# A helical minibinder against a thioesterase-like domain

The target is a fluoroacetyl-CoA-specific thioesterase-like domain-containing protein.

Target sequence: MVAIGQTGEASITVTHADTASAVALSSQDSFPAVLATARMIALMEVAAARVLTPMLKEGELSVGVVVNIKHSAATPVGGTAKAVATYLGTEGKLHRFRVEAFDDAGPIGEGDHARAIIATDRLLSGAARRKGP

Starting binder sequence: QNWTEEEEEEFREFLEEFRENKRKGRERLAAAGDAASPVDRRMFAASMEFQMQLMRDTFPPELIRKYLQ

Predicted complex (target, then binder):
């Protein structure tokens, strides 16, 4: 059982692959070479998932359900980004978190996140059924 | 019928839990009244939507229809 107020953390050193410029799907997409919002969110998800690890049964993983995040500062390549997730308890099957991210200069993002614990085989089977002809 | 008796029992347990989660969440929001935050309301809505999608992904549609007509 995880206590309300418990935290999880995740850190990276920002590479070019972590920047918004790396999100481009074609040569016509142009984004700046600073930490991508999606990568900051992924880091927040890892931090939150780490809080839930002690609760996982065999064959279970957590998946993100709610992402409500603000990204307020640009982090350069070579900078350190750190996410902290604070456990807030449950709403039904959802595990709620406050998530925050920081770089070397201070806060860069924050918001609310919720994850569900689910049997991996059940999730993958459901995903496979969505694939149509 | 395209489901097993075990599957039907699992569905009944799922449905009981779903209804209980719905009742508890509604009671919590009602008790908070105007003090309930937008985040709390959003999380309750997301929880209900997640459980409904999980139901559809886990159980055959014909089984679901049997209990939710």
């Amino acid at each position: 059982m995880v206590a309300i107020g418990q935290t999880g953390e995740a850190s990276i050193t920002v590479t070019h692959a972590d920047t918004a410029s790396a999100v481009a799907l074609s040569s016509q997409d142009s984004f700046p070479a600073v930490l991508a919002t999606a990568r900051m969110i992924a880091l927040m998800e890892v931090a939150a998932a780490r809080v839930l690890t002690p609760m996982l049964k065999e064959g279970e993983l957590s998946v993100g359900v709610v992402v409500n995040i603000k990204h307020s500062a640009a982090t350069p390549v070579g900078g350190t980004a750190k996410a902290v997730a604070t456990y807030l308890g449950t709403e039904g099957k959802l595990h709620r978190f406050r998530v925050e991210a920081f770089d070397d200069a201070g806060p860069i993002g924050e918001g609310d996140h919720a994850r569900a614990i689910i049997a991996t085989d059940r999730l993958l089977s459901g995903a496979a059924r969505r694939k149509g002809p | 019928q395209n489901w097993t008796e075990e599957e039907e029992e699992e569905f009944r347990e799922f449905l009981e839990e779903f209804r209980e989660n719905k009742r508890k969440g509604r009671e919590r929001l009602a008790a908070a009244g105007d003090a309930a935050s937008p985040v709390d309301r959003r999380m309750f809505a997301a929880s209900m939507e997640f459980q409904m999608q999980l139901m559809r992904d886990t159980f055959p549609p014909e089984l679901i229809r049997k209990y939710l007509q």

All structures and outcomes described here are computed predictions, and none is an experimental measurement.

The site lies across the target's β-strands and a neighboring helix. On the strands, the nonpolar Val65, Val66, Leu94, Ala114, Ala116 and Ile118 sit beside the charged Glu91, Arg96 and Asp112. A loop carries Gly92 and Lys93, and the helix presents Arg122, Arg129 and Arg130.

The starting binder lays its second helix along this surface, from Val39 to Thr58. Its first helix reaches the target's Glu91–Lys93 segment. Each candidate is compared with its parent, the best design up to that point.

## Arg28→Ala

With Arg28→Ala, the binder is predicted to bind the target far more loosely. In the parent, Arg28 extends from the first helix to form a salt bridge with target Glu91. Alanine has neither the charge nor the reach, and the candidate cannot be placed reliably on the target. The ion pair appears to be an anchor, and Arg28 stays.

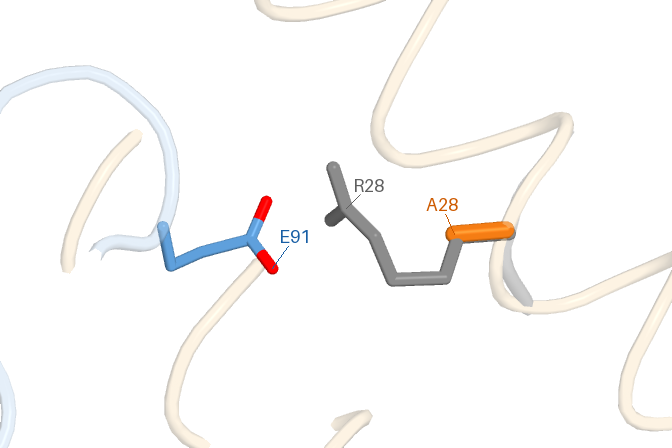
Arg28→Ala is overlaid on the parent's pose near target Glu91, with the old side chain gray, the new one orange and the target residue blue. Only one of the repeated predictions is pictured each time, with dashes for its possible hydrogen bonds; the text goes by what most predictions agree on, which may be fewer bonds.

## Asn21→Thr

Predicted binding deteriorates after Asn21→Thr. Asn21, in the first helix, rests against target Gly92, whereas threonine only grazes it. A side chain that branches so near its backbone may reach the loop less well. The parent is kept.

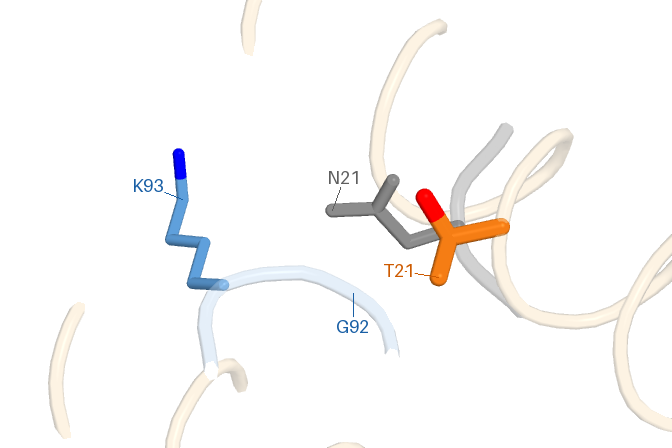
Asn21→Thr is shown beside target Gly92 and Lys93.

## Asp40→Asn and Met43→Tyr

The computed verdict on Asp40→Asn with Met43→Tyr is strongly detrimental. On the parent's second helix, Asp40 pairs with target Arg96, and Met43 lies among target Val66, Glu91, Arg96, Asp112 and Ala114. The candidate has no dependable bound arrangement and is dropped. Neutralizing the aspartate, forcing a rigid ring into methionine's space, or both could be responsible.

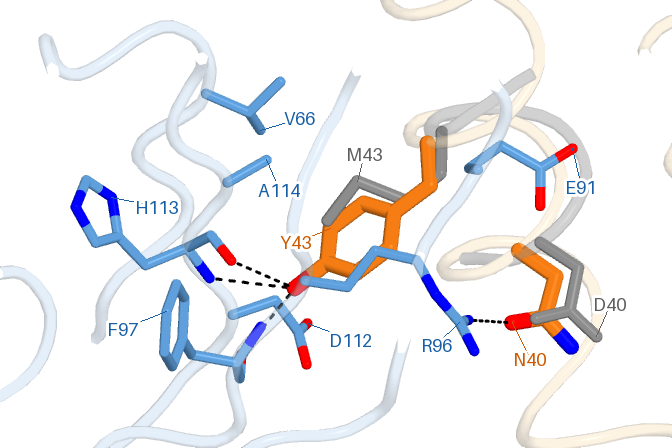
Asp40→Asn and Met43→Tyr are shown with target Val66, Glu91, Arg96, Asp112 and Ala114.

## Asn21→Asp and Phe59→Tyr

Once Asn21→Asp and Phe59→Tyr are introduced, the binder is expected to bind more tightly. Asp21 lies against target Gly92 as asparagine does, and binder loop residue 59 makes no lasting target contact in either form. A negative charge near target Lys93 may help, but the contacts neither explain the gain nor assign it to one mutation. Both are carried forward.

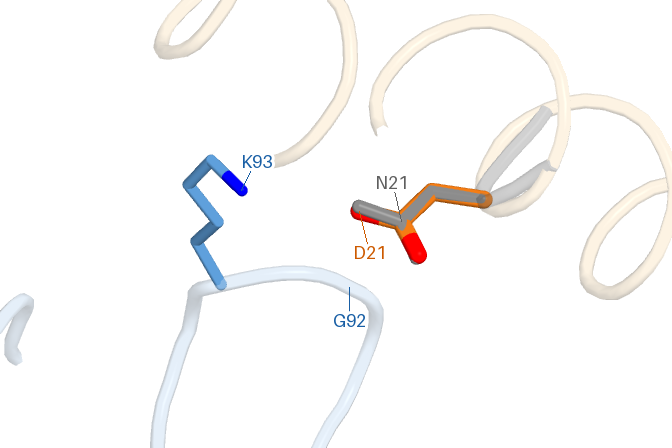
Asn21→Asp is shown beside target Gly92 and Lys93.

## Met43→His and Asp57→Glu

Modelled binding weakens after Met43→His and Asp57→Glu. Histidine keeps methionine's neighbors and adds hydrogen bonds to target Arg96 and Asp112, while binder Arg42 settles against target Val66 and Asn68. Near the end of the second helix, however, Glu57 loses the backbone hydrogen bond that Asp57 makes to target Arg129. That loss, or the cost of burying a polar ring, may outweigh the added bonds. Neither mutation is retained.

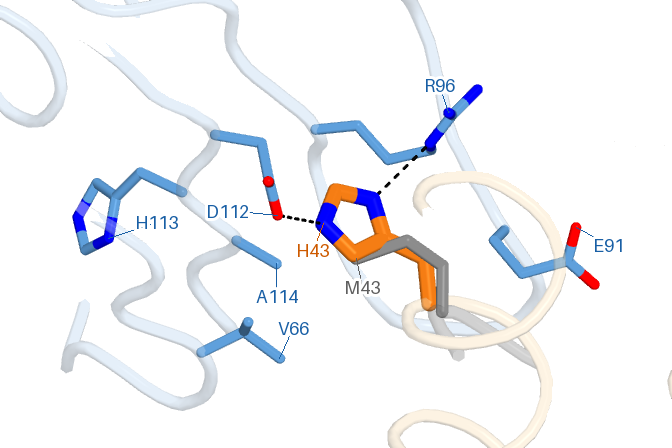
Met43→His is shown among target Val66, Glu91, Arg96, Asp112 and Ala114.

## Arg42→Lys

Arg42→Lys is predicted to be inconsequential. Arg42, on the second helix, forms a salt bridge with target Asp112, while the shorter lysine merely brushes target Val66 and Asn68. This bridge seems dispensable, at least when the positive charge remains. The parent stands.

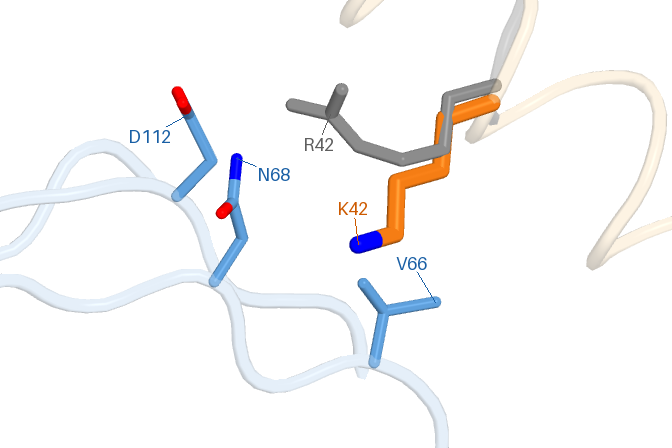
Arg42→Lys is shown with target Val66, Asn68 and Asp112.

## Gln51→Glu and Gln53→Met

With Gln51→Glu and Gln53→Met in its second helix, the binder is predicted to bind as before. Glu51 keeps glutamine's contact with target Lys93 and adds a hydrogen bond to its backbone, but binder Ser47 loses one to the backbone of target Glu91. The two changes may cancel. Residue 53 has no persistent target contact in either design, and the parent is unchanged.

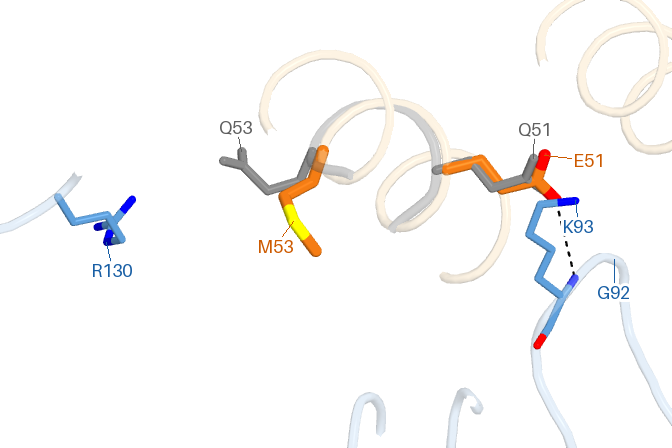
Gln51→Glu and Gln53→Met are shown with target Gly92, Lys93 and Arg130.

## Arg28→Trp and Ala46→Leu

Predicted binding deteriorates sharply after Arg28→Trp and Ala46→Leu. On the second helix, Leu46 meets target Val66 more fully than alanine does. Trp28, however, gives up the salt bridge to target Glu91 and finds no stable contact in return. Given the result with alanine at 28, the missing bridge is the likelier cause. The pair is discarded.

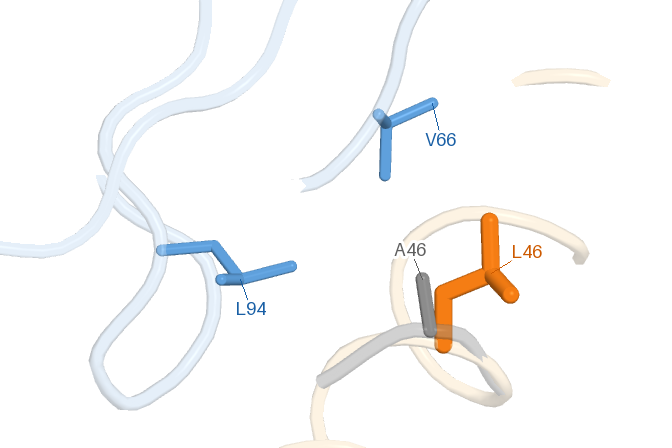
Ala46→Leu is shown beside target Val66 and Leu94.

## Ala46→Tyr and Leu54→Glu

The computed verdict on Ala46→Tyr with Leu54→Glu is detrimental. Tyr46 gains contact with target Val66. Farther along the helix, Leu54 lightly touches target Ile118 and Arg122, whereas Glu54 forms a salt bridge with target Lys93. Binder Glu17 loses its own bridge to that lysine, so the new pair may simply replace an old one while putting charge near a nonpolar patch. The tyrosine's share cannot be separated, and the parent is kept.

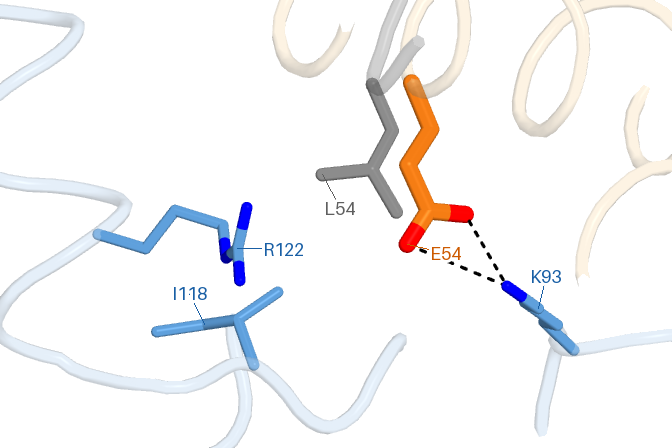
Leu54→Glu is shown with target Lys93, Ile118 and Arg122.

## Val39→Thr and Arg56→Glu

Carrying Val39→Thr and Arg56→Glu, the binder is expected to bind much as its parent does. Threonine, similar in shape to valine, preserves the contact with target Asp112 and adds a hydrogen bond, which may only repay the cost of displacing water. Residue 56, also on the second helix, holds no steady contact either way. Neither mutation is carried forward.

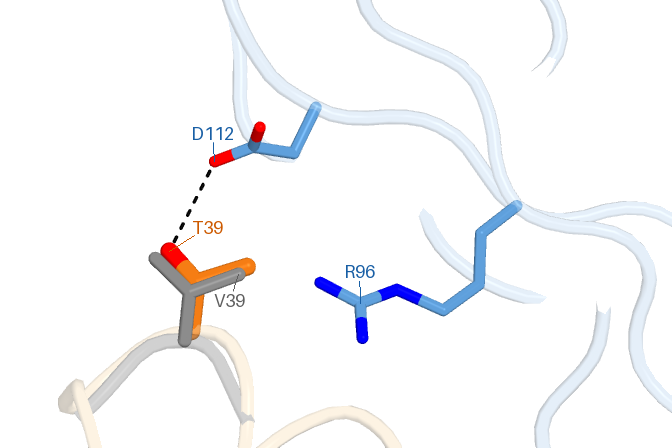
Val39→Thr is shown beside target Arg96 and Asp112.

## Met43→Asn and Phe44→Asp

Modelled binding falls steeply after Met43→Asn and Phe44→Asp. In the parent both residues lie against target Glu91, and Met43 also covers target Val66, Arg96 and Ala114. No reliable complex emerges for the candidate, which is rejected. Asparagine probably leaves methionine's space underfilled, and aspartate may repel Glu91.

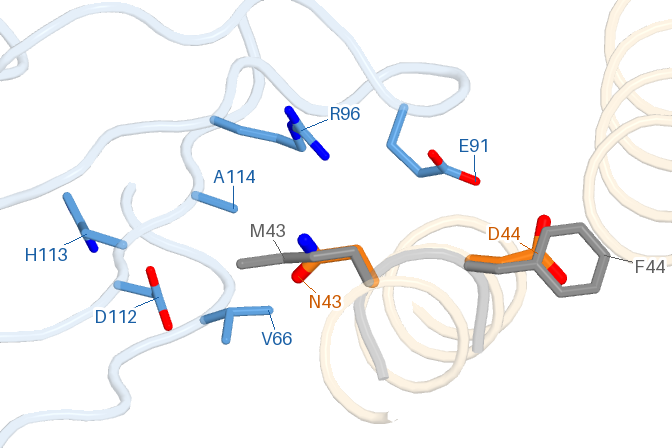
Met43→Asn and Phe44→Asp are shown with target Val66, Glu91, Arg96 and Ala114.

## Phe14→Glu

Phe14→Glu is predicted to be beneficial. Phe14, in the first helix, scarcely reaches target Lys93, whereas glutamate forms a salt bridge with target Arg122. The second helix gains contacts too: Leu54 meets target Ile118, Asp57 meets target Arg130, and the Thr58 backbone hydrogen-bonds to target Arg129. The new ion pair plausibly draws this end of the binder toward the target's basic helix. This candidate becomes the parent.

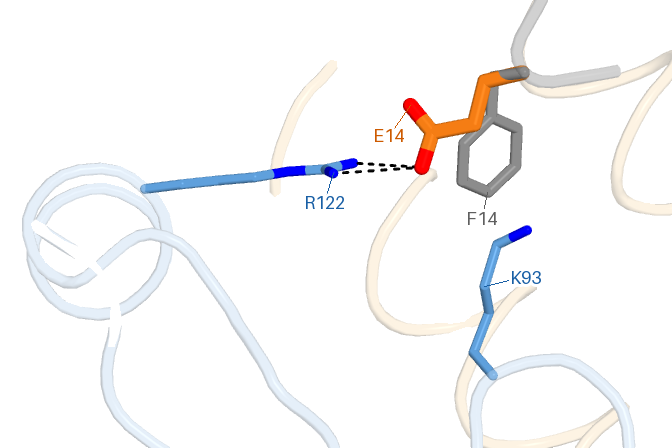
Phe14→Glu is shown with target Lys93 and Arg122.

## Met43→Leu and Phe50→Leu

With Met43→Leu and Phe50→Leu, the binder is predicted to hold the target much more loosely. Leu43 loses methionine's contact with target Ala114. Phe50, midway along the second helix, covers target Val65, Leu94 and Ala116, which Leu50 only skims. Binder Asp21, Val39 and Ser47 also lose packing, although Ser47 gains a hydrogen bond to the target's Lys93 backbone. Hydrophobicity without the matching size and shape appears insufficient, and the parent remains.

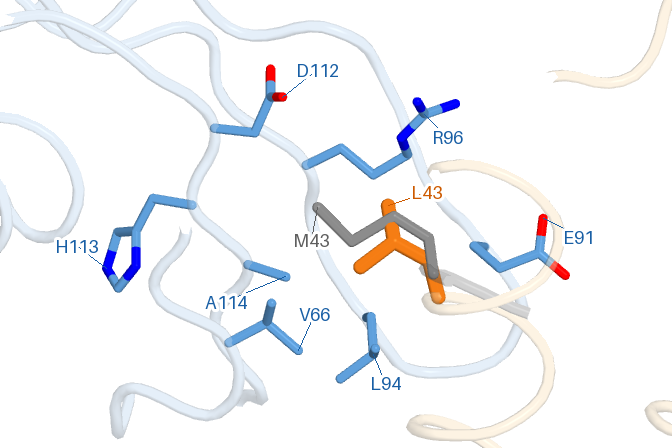
Met43→Leu is shown among target Val66, Glu91, Leu94, Arg96 and Ala114.

## Phe50→Trp and Gln51→Glu

Predicted binding improves after Phe50→Trp and Gln51→Glu. The larger indole retains target Val65, Leu94 and Ala116 and extends to Lys93 and Ile118, while Glu51 adds a hydrogen bond to the Lys93 backbone. The gain comes despite lost links from binder Glu17 to target Lys93, from Asp21 to target Gly92, and from Ser47 to the target's Glu91 backbone.

Because Glu51 makes little difference in its earlier pairing, tryptophan is the likelier contributor, though no candidate isolates it. Both mutations pass into the new parent.

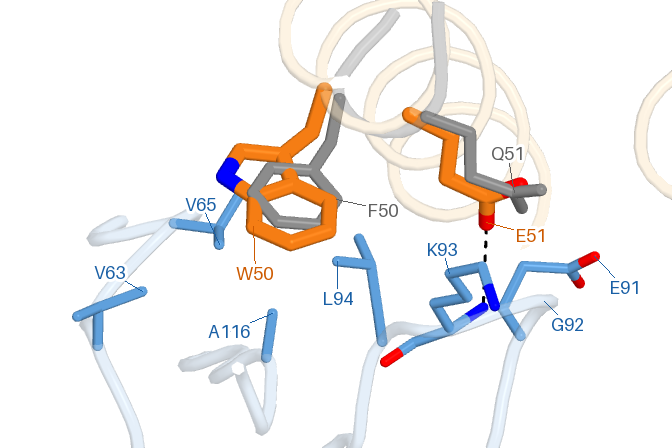
Phe50→Trp and Gln51→Glu are shown with target Val65, Lys93, Leu94 and Ala116.

## Val39→Thr alone

The computed verdict on Val39→Thr by itself is inconsequential. Threonine again keeps valine's contact with target Asp112 and adds a hydrogen bond. The position seems to accept either small branched residue, and valine stays.

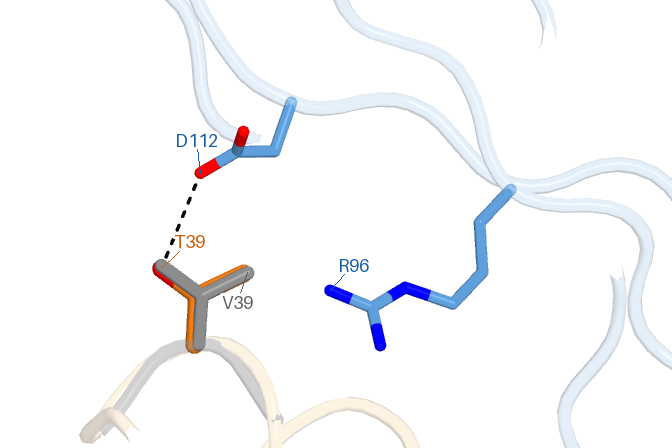
Val39→Thr is shown with target Arg96 and Asp112.

## Arg42→Lys revisited

When Arg42→Lys is made in the current parent, the binder is expected to bind as before. The salt bridge to target Asp112 again gives way to glancing contacts with target Val66 and Asn68, which supports the view that this pair contributes little. Arginine is retained.

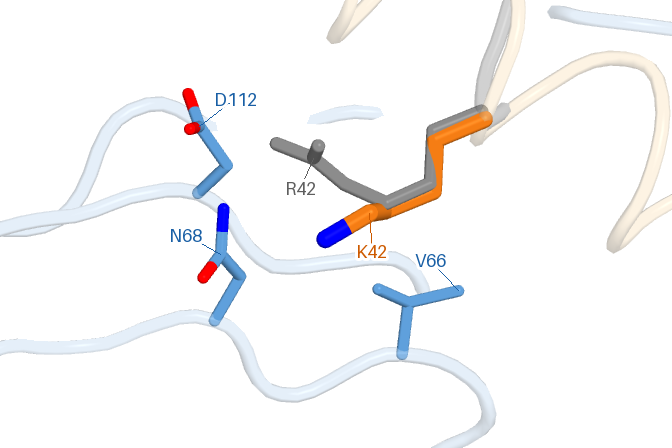
Arg42→Lys is shown near target Val66, Asn68 and Asp112.

## Met43→Asp and Ser47→Ile

Modelled binding deteriorates greatly after Met43→Asp and Ser47→Ile. Asp43 trades methionine's broad packing for a salt bridge with target Arg96, but sits close to the like charge of target Asp112. Ile47 touches target Glu91 and Leu94, as serine does.

Elsewhere, binder Glu17 and Asp21 pair with target Lys93, Trp50 loses target Lys93 and Ile118, and Asp57 leaves target Gly126. Lost packing and repulsion at 43 offer a plausible explanation, although isoleucine may contribute. The candidate is set aside.

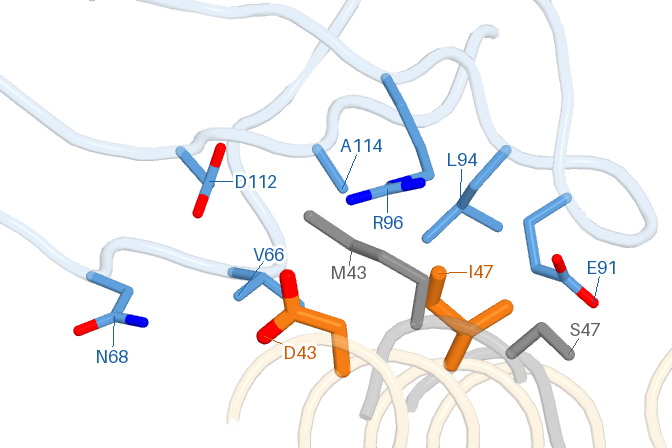
Met43→Asp and Ser47→Ile are shown with target Val66, Glu91, Leu94, Arg96 and Asp112.

## Lys22→Thr and Thr58→Asp

Lys22→Thr with Thr58→Asp is predicted to be detrimental. Residue 22, in the first helix, loses only a faint contact with target Gly92. Asp58 replaces threonine's hydrogen bond to target Arg122 with salt bridges to Arg122 and Arg129, and binder Glu17 and Asp21 pair with target Lys93. Yet Trp50 loses target Lys93 and Ile118, and Glu51 loses its bond to the Lys93 backbone. The added ion pairs apparently fail to offset a poorer central fit, and the parent is kept.

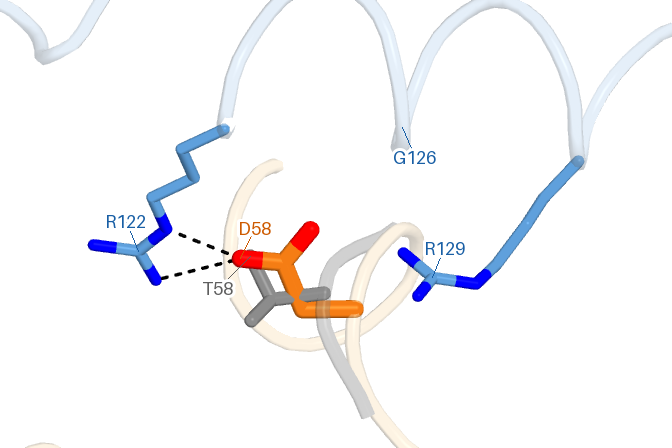
Thr58→Asp is shown beside target Arg122, Gly126 and Arg129.

## Glu51→Asp

With Glu51→Asp, the binder is predicted to bind more loosely. Shorter by one methylene, aspartate hardly reaches target Lys93 and loses the hydrogen bond to its backbone. Trp50 again parts from target Lys93 and Ile118. Salt bridges from binder Glu17 and Asp21 to Lys93, and a restored bond from Ser47 to the target's Glu91 backbone, do not compensate. Since the charge is unchanged, length seems to matter here, and Glu51 stays.

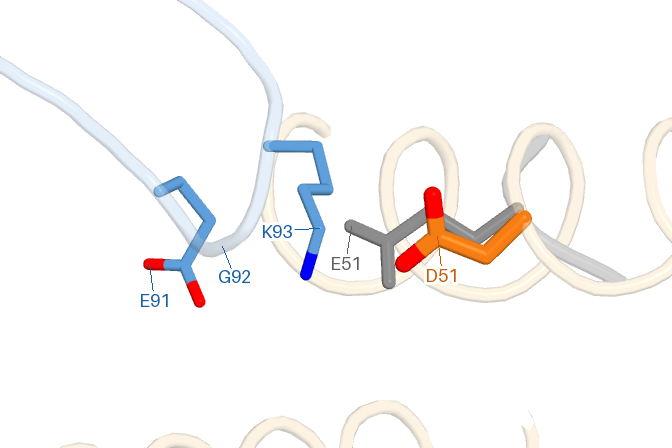
Glu51→Asp is shown with target Glu91, Gly92 and Lys93.

## The resulting design

The best design combines Phe14→Glu, Asn21→Asp, Phe50→Trp, Gln51→Glu and Phe59→Tyr. It is predicted to bind far better than the starting binder, with a confidently modelled interface.

Final binder sequence: QNWTEEEEEEFREELEEFREDKRKGRERLAAAGDAASPVDRRMFAASMEWEMQLMRDTYPPELIRKYLQ

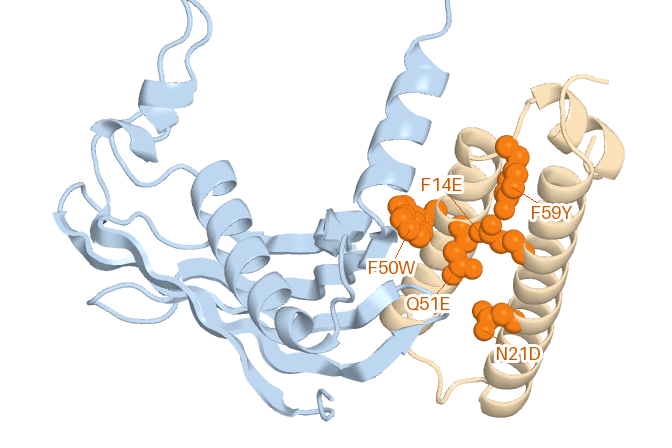
The final complex is shown with the target pale blue, the binder pale orange and the side chains that differ from the start as orange spheres.

## What the target asks of a binder

The predictions favor close nonpolar packing on the target's strands. At binder position 43 they favor a long, flexible methionine: every candidate replacing it fares worse, though each carries a second mutation. At 50 they favor a large aromatic ring over target Val65, Leu94 and Ala116, best as tryptophan beside a Glu51 long enough to reach the target's Lys93 backbone.

Around this core, the favored charges are Arg28 opposite target Glu91 and Glu14 opposite target Arg122. With less direct evidence, the predictions also support keeping binder Asp40 against target Arg96, Asp21 near the target's loop, and Phe44, Leu54, Asp57 and Thr58 along the second helix. Positions 39 and 42 tolerate the conservative substitutions tried.

The changes to avoid are removing Arg28, shortening residue 51, putting threonine at 21, and making the core smaller or more polar. An extra hydrogen bond or salt bridge does not by itself assure tighter predicted binding, especially when it displaces an existing pair or comes with a loss of central packing.